The target is the biotin carboxyl carrier protein of a bacterial acetyl-CoA carboxylase: MHEIRSPIVGTFYRAPAPDADTYVQVGDRLSEGSVLCIVEAMKLMNEIESDVSGKVVKILVENATPVEYNQPLFLIEKE

The starting binder was this nanobody, numbered sequentially along its chain: DVQLQESGGGSVQAGGSLTLSCTASGLIDGVYSLGWYRQAPGKERELIATITIGGITYYKDSVQGRFIITRDNTGDNTKSTVTLQMNRLKPEDTAVYYCNTYNFPSGEQTWGQGTRVTVSS

Predicted starting complex, target first:
Amino acid sequence: MHEIRSPIVGTFYRAPAPDADTYVQVGDRLSEGSVLCIVEAMKLMNEIESDVSGKVVKILVENATPVEYNQPLFLIEKE
Amino acid sequence: DVQLQESGGGSVQAGGSLTLSCTASGLIDGVYSLGWYRQAPGKERELIATITIGGITYYKDSVQGRFIITRDNTGDNTKSTVTLQMNRLKPEDTAVYYCNTYNFPSGEQTWGQGTRVTVSS
């Protein structure tokens, strides 16, 4: 399994707005560069992109939850 | 408290363009996205576009490529003006458009009074 990890300390969000579709759900297929989530730090919103193509196997963090540097966020089954 | 002032809207023929504007003030102690929902007659209110303070945008698929949202913040970030440029309008874009703010940490939303947009075929 490939892990996508947070590049910064911040707060994890699954969508860019409350009624927006979440960026991804378990079972979705991704391309390299697909946006997976936002990590907000110091009022700066950072889109986290996948660095691989594959399938989302698990989302390890709940929406609006604090995350640490290098914390695993997603498990991806590489294609 | 967040206060919203909406402007713009009106009637155009299909293929035309309109611009909506919304000025939000009182953006204190939070991380706000601003944007628009719309509600057509007999339909549920739907999110169509948002933009974060840092410029991350979201568009609903049906408006992607036709609508452009931009945001201009004051130097202290307590006041922002967002603009929705609506191009290549279609009759199905006819709706009341509501300016909306969303505070990410709290989940709180504030709504404008709504601006009618009518697109004739």

The site combined a target loop, Ala15 through Ala20, with a neighbouring strand surface. There, Tyr13, Ile38 and Met45 offered greasy side chains, with charged Glu40, Lys43 and Glu47 nearby. All structures and binding outcomes here came from a prediction model, and none was measured in the lab.

The first mutant put proline in place of the nanobody's Ile53, a CDR2 residue that grazed target Lys43, and phenylalanine in place of Tyr102, which rested on target Pro18 from CDR3. By the model, it was about as likely to bind as the start, which was kept. Pro53 reached target Met45 and Phe102 stayed on Pro18, suggesting that this contact did not need tyrosine's hydroxyl.

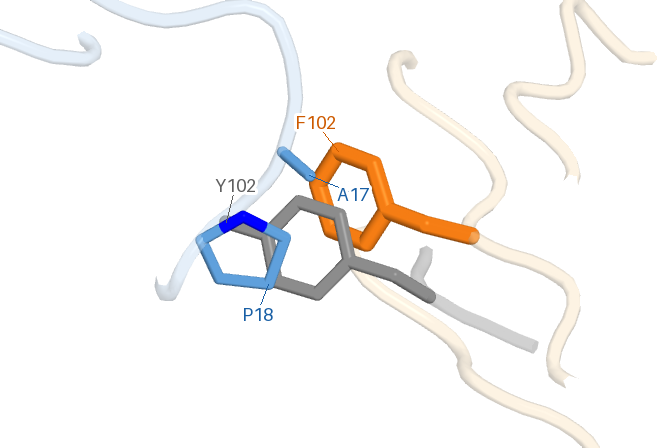
Phenylalanine (new, orange) in place of Tyr102 (old, gray), with target Ala17 and Pro18 in blue. Here and below, any dashes link polar atoms that lie close in one sampled model; some don't hold up in repeat predictions, and the text doesn't count them.

Next came tyrosine in place of Val31, a CDR1 residue nestled against the target's Glu40, Lys43 and Met45. The model judged this mutant less likely to bind and could not place it reliably. A large aromatic ring probably did not fit the space that valine occupied.

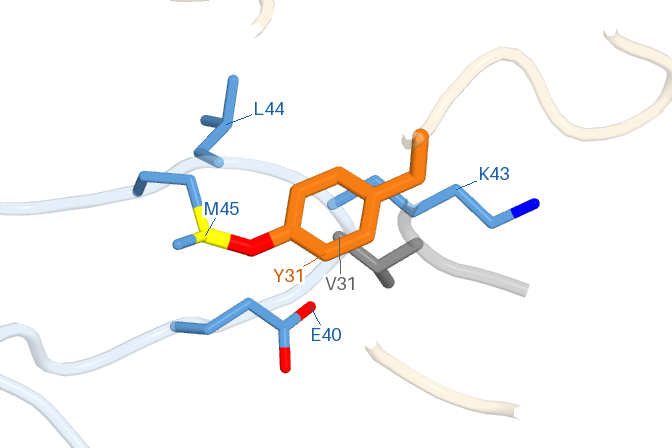
Tyrosine in place of Val31, near target Glu40, Lys43 and Met45.

Histidine in place of Val31 was paired with valine in place of Phe104, whose ring lay on the target's Tyr13, Pro16 and Met45 from CDR3. Binding became less likely in the prediction, with no dependable pose. Crowding at 31 or lost ring contact at 104 could each explain it.

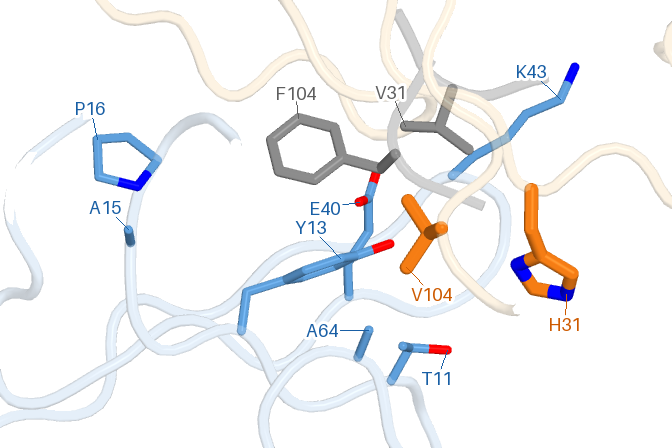
Valine in place of Phe104 and histidine in place of Val31, with target Tyr13, Pro16, Glu40 and Lys43.

Another mutant had serine in place of Gly30, which brushed target Lys43 from CDR1, and methionine in place of Phe104. It too was predicted to be less likely to bind, and its position was uncertain. Methionine is greasy but lacks a flat face, which may have mattered against target Tyr13 and Pro16.

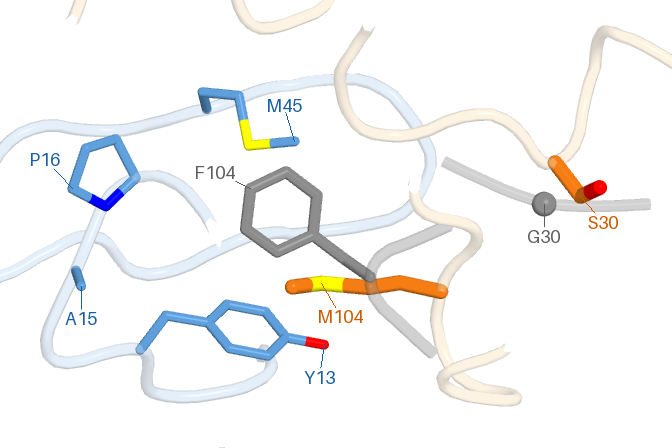
Methionine in place of Phe104 and serine in place of Gly30, with target Tyr13, Pro16 and Met45.

Three mutations then came together: alanine in place of Gly30, glutamate in place of Tyr102 and isoleucine in place of Phe104, changing both CDR3 rings that faced the target loop. The model found binding far less likely and settled on no pose. Losing both rings while adding a charge near target Pro18 was a plausible cause.

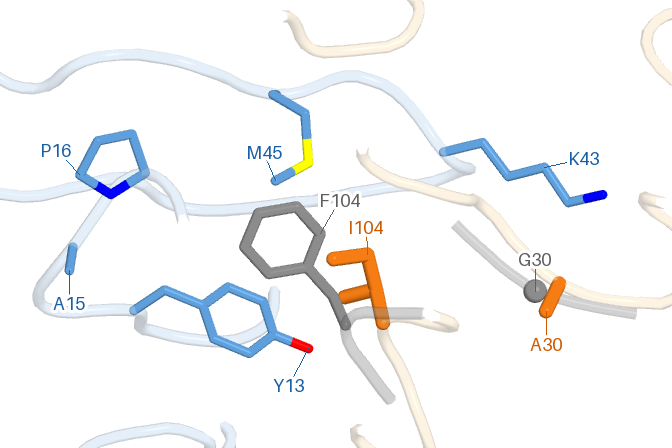
Isoleucine in place of Phe104 and alanine in place of Gly30, overlaid on the earlier pose near target Tyr13, Pro16 and Lys43.

In CDR2, Ile56 lay across the target's Ile38, Met45 and Glu47. Lysine in place of Ile56, with valine in place of Tyr102, gave a mutant less likely to bind, by the model, and without a trustworthy structure. Lysine could in principle pair with Glu47, but its charge may have suited the greasy neighbours poorly.

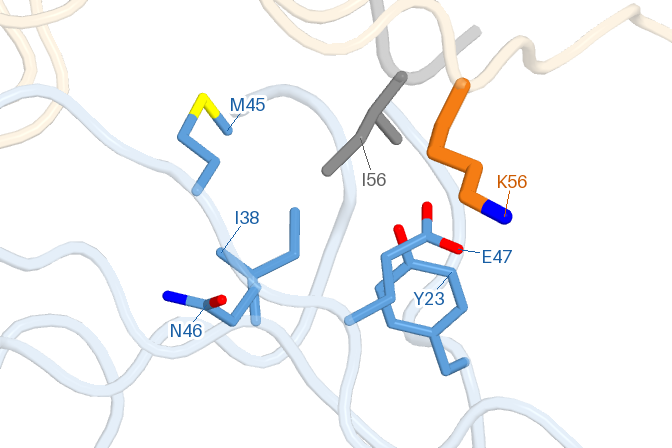
Lysine in place of Ile56, beside target Ile38, Met45 and Glu47.

Tyr58, also in CDR2, covered the target's Pro16 and Ala20. Lysine in place of Tyr58 arrived with alanine in place of Gly30 and histidine in place of Tyr102. The predicted likelihood of binding fell sharply, and no clear pose emerged. Aromatic rings sit well against proline, so losing Tyr58 may have contributed.

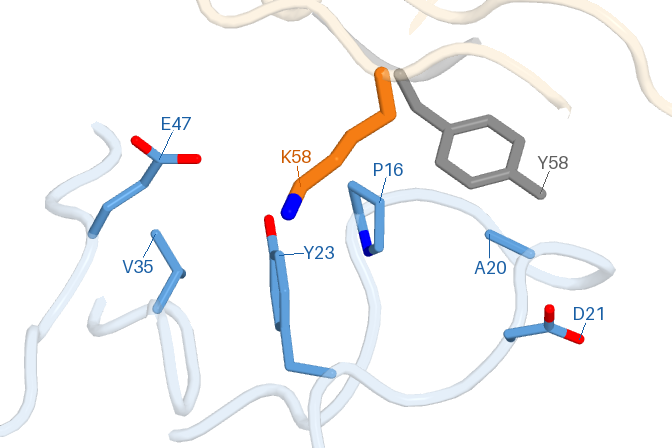
Lysine in place of Tyr58, overlaid on the earlier pose near target Pro16, Ala20 and Asp21.

The following mutant carried tryptophan in place of Ser33, a CDR1 residue just within reach of target Pro16, plus tryptophan in place of Tyr58 and leucine in place of Phe104. The model rated it less likely to bind and left its placement unresolved. The tryptophans may have crowded the target loop, though leucine could also have been responsible.

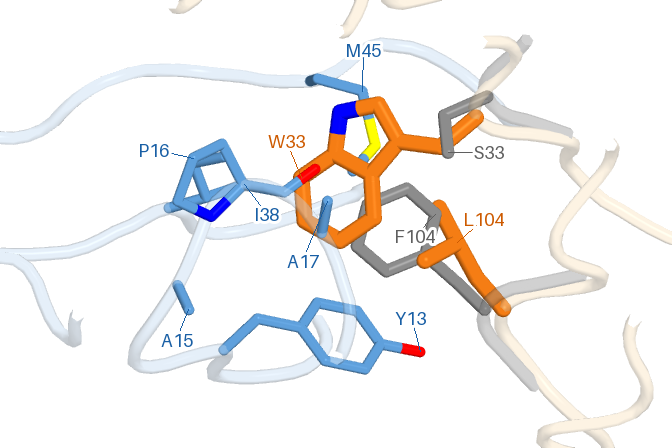
Tryptophan in place of Ser33 and leucine in place of Phe104, overlaid on the earlier pose near target Tyr13, Pro16 and Met45.

Tyrosine in place of Ile56 and tryptophan in place of Phe104 enlarged two residues that touched target Met45. This mutant was also less likely to bind in the model, with no reliable pose. Phe104 had become another aromatic, so shape may have mattered as well as chemistry.

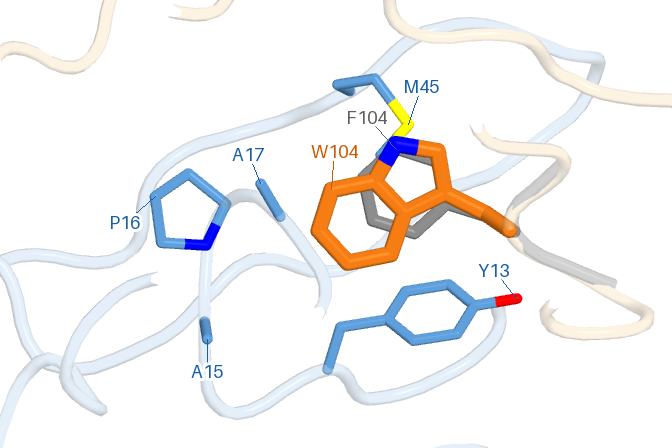
Tryptophan in place of Phe104, overlaid on the earlier pose near target Tyr13, Pro16 and Met45.

Thr52 in CDR2 also leaned on target Met45. With phenylalanine in place of Thr52 and histidine in place of Ile56, the model considered binding less likely and could not seat the nanobody convincingly. Rigid rings at both positions were perhaps hard to fit around that methionine.

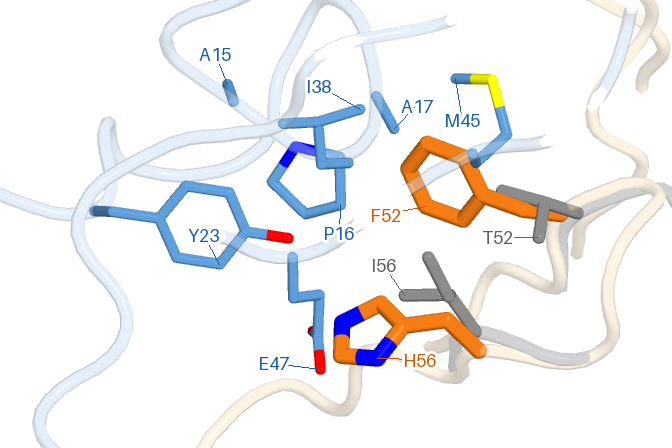
Histidine in place of Ile56 and phenylalanine in place of Thr52, overlaid on the earlier pose near target Pro16, Ile38 and Met45.

Asparagine in place of Ser33, by target Pro16, was combined with leucine in place of Ile56, by target Ile38. The pair made binding less likely, according to the model, and the pose doubtful. Either asparagine needed too much room or leucine's different branching fitted less well.

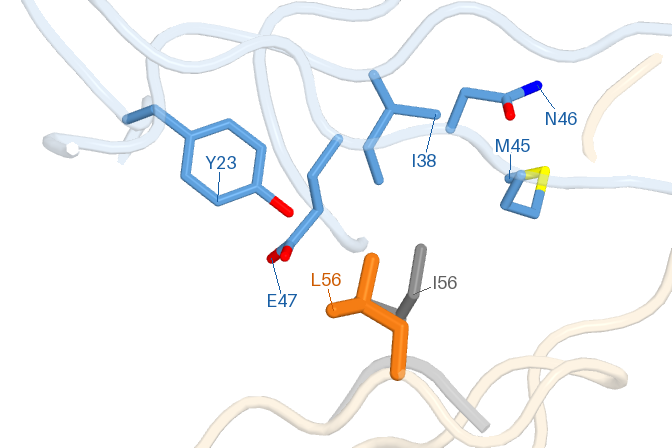
Leucine in place of Ile56, beside target Ile38, Met45 and Glu47.

Still working from the starting design, the next mutant had only leucine in place of Thr52, the neighbour of target Met45. It was more likely to bind, by the model, and became the best design so far. Leu52 kept Met45 and also reached target Pro16. A longer nonpolar side chain apparently bridged strand and loop better than the short, partly polar threonine.

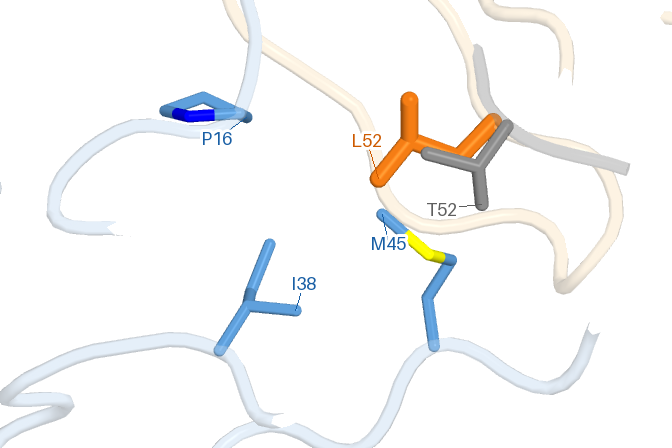
Leucine in place of Thr52, among target Pro16, Ile38 and Met45.

On that background came aspartate in place of Asn103, a CDR3 residue with no lasting target contact. The model saw about the same chance of binding, and the mutation was set aside. Asp103 made no lasting contact either, so its charge probably had little to act on.

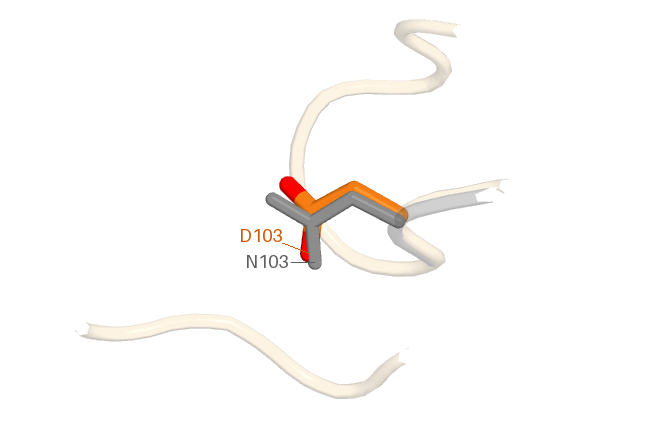
Aspartate in place of Asn103, with no target residue close enough to draw.

Aspartate in place of Asn103 then returned alongside serine in place of Gly30, near target Lys43, and glycine in place of Tyr102, on target Pro18. Binding was predicted to be more likely, and all three mutations joined Leu52 in the best design so far.

The new residues only skimmed the target, but contacts shifted elsewhere. The nanobody's Asp29 formed a salt bridge with target Lys43, Ser33 met target Ala17, and framework Leu47 met target Pro16. Meanwhile Val31 left Lys43, and framework Tyr37 lost its contact and hydrogen bond with target Asp19. Removing the ring at 102 may have let the nanobody settle differently, though no mutant isolated that change.

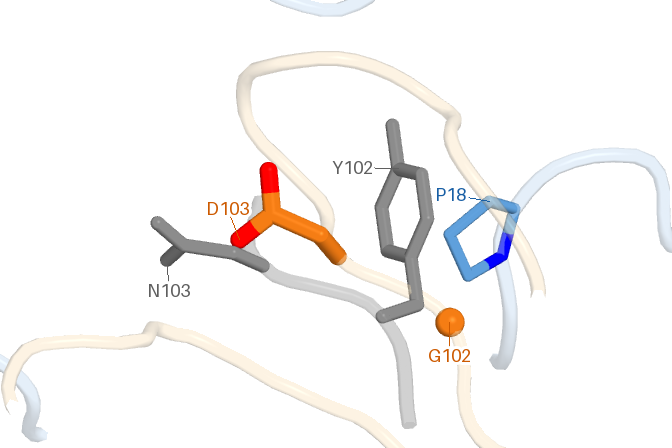
Glycine in place of Tyr102 and aspartate in place of Asn103, near target Pro18.

Phe104 now spanned the target's Tyr13, Pro16, Ala17, Pro18 and Met45. Proline in place of Phe104, with nothing else changed, left the nanobody far less likely to bind, by the model, and without a credible pose. Proline removes the broad aromatic face and constrains the backbone, and both effects probably hurt.

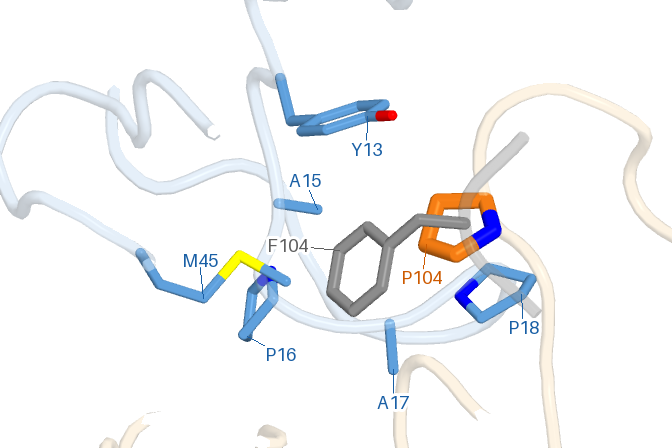
Proline in place of Phe104, with target Tyr13, Met45 and the loop from Ala15 to Pro18.

The next mutant combined glutamine in place of Ser33, now against target Ala17, with serine in place of Thr57 and serine in place of Gly107, which lightly touched target Glu47 and Pro18 respectively. The model put binding as much less likely and gave no firm placement. Glutamine may have been too long for the gap beside the target loop.

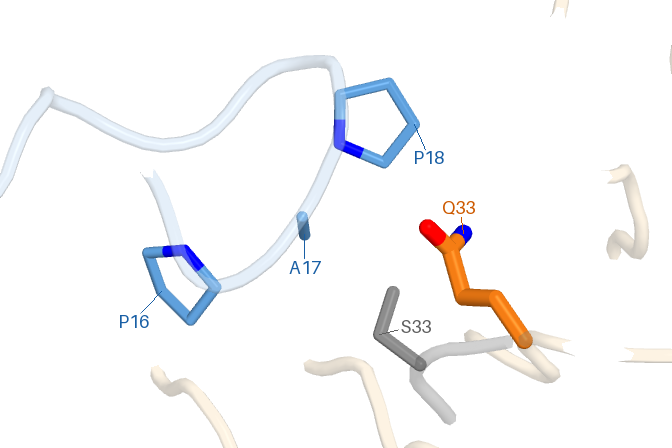
Glutamine in place of Ser33, beside target Pro16, Ala17 and Pro18.

In the best design so far, Leu52 sat against target Ile38 and Met45, and Ile53 against target Lys43 and Met45. Methionine in place of Leu52 and alanine in place of Ile53 made binding more likely in the model, and both were carried forward. Met52 reached Pro16 as well as Ile38 and Met45, Ala53 kept only glancing contacts, and Val31 regained Lys43. A flexible chain with a smaller neighbour may have filled this patch more comfortably.

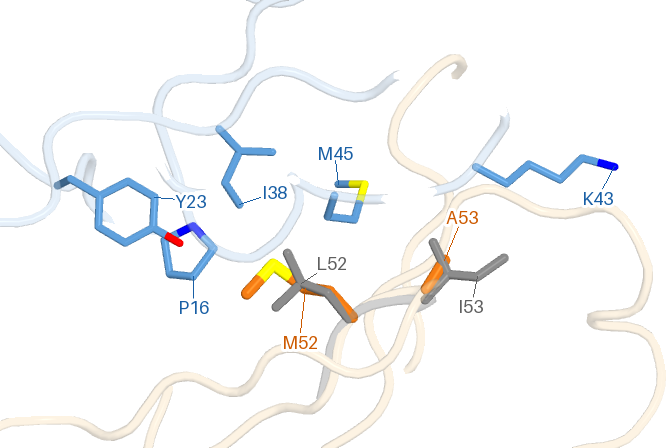
Methionine in place of Leu52 and alanine in place of Ile53, with target Pro16, Ile38, Lys43 and Met45.

Alanine in place of Val31, again among target Glu40, Lys43 and Met45, came with aspartate in place of Ser33, against target Ala17. By the model this mutant was far less likely to bind, and its pose was undetermined. Alanine may have left a gap, while aspartate would have brought charge to a nonpolar stretch of loop.

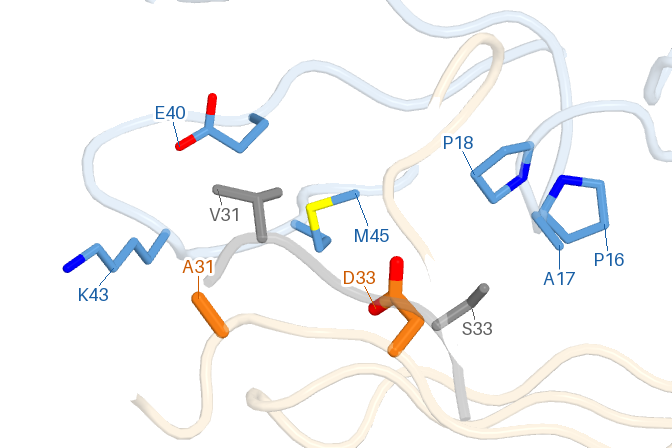
Alanine in place of Val31 and aspartate in place of Ser33, overlaid on the earlier pose near target Ala17, Glu40, Lys43 and Met45.

Leucine in place of Val31 was tried with tyrosine in place of Gly102, which only grazed target Pro18. The model made binding far less likely. Leu31 held target Glu40 and Lys43 but lost Met45. Tyr102 returned to Pro18 and the nanobody's Tyr37 regained its hydrogen bond to target Asp19, while Ser33 lost target Ala17, and Leu47 and Thr50 lost target Pro16. That partial return to the starting arrangement suggested that the ring influenced how the nanobody sat, though leucine may have shared the blame.

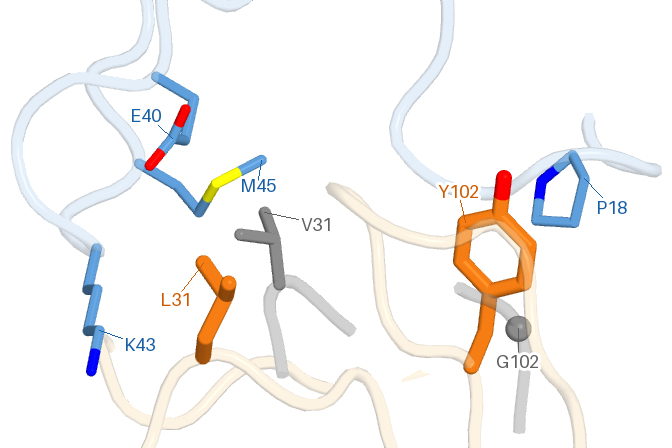
Leucine in place of Val31 and tyrosine in place of Gly102, with target Pro18, Glu40, Lys43 and Met45.

The best design overall therefore carried Ser30, Met52, Ala53, Gly102 and Asp103. By the model it was far more likely to bind than the start, with moderate confidence in the interface. Its sequence was: DVQLQESGGGSVQAGGSLTLSCTASGLIDSVYSLGWYRQAPGKERELIATIMAGGITYYKDSVQGRFIITRDNTGDNTKSTVTLQMNRLKPEDTAVYYCNTGDFPSGEQTWGQGTRVTVSS

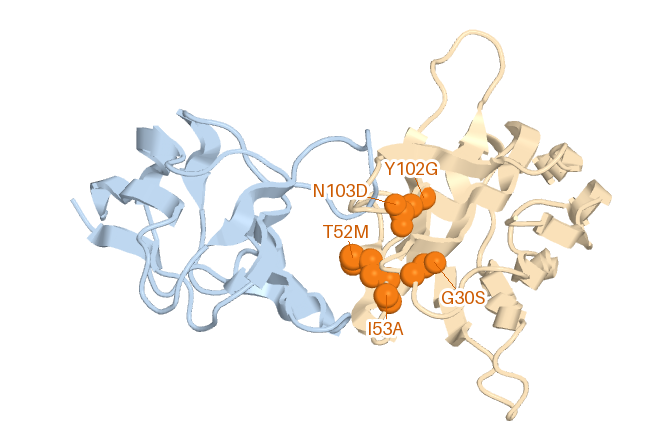
The final complex, with the target pale blue, the nanobody pale orange and the changed side chains as orange spheres.

The predictions favored nonpolar coverage of the target's Pro16 and Met45. The nanobody's Phe104 and Met52 each touched both, with Leu47, Thr50 and Tyr58 around Pro16, and Val31 and Ile56 beside Met45. At the edges, Asp29 made a salt bridge and a backbone hydrogen bond with target Lys43, and Gln109 hydrogen-bonded to the backbone of target Pro18, though neither nanobody residue was mutated.

They favored a flexible, greasy side chain at 52, phenylalanine at 104 and compact, branched residues at 31 and 56, along with the original Ser33 and Tyr58. Small residues at 53 and 102 appeared in improved designs, but only in combination. The clearest things to avoid were tyrosine at 31 and proline at 104, each unfavorable on its own. Larger residues at 33, and rings or charge at 56 and lysine at 58, also looked poor, with less certainty because other mutations always came with them.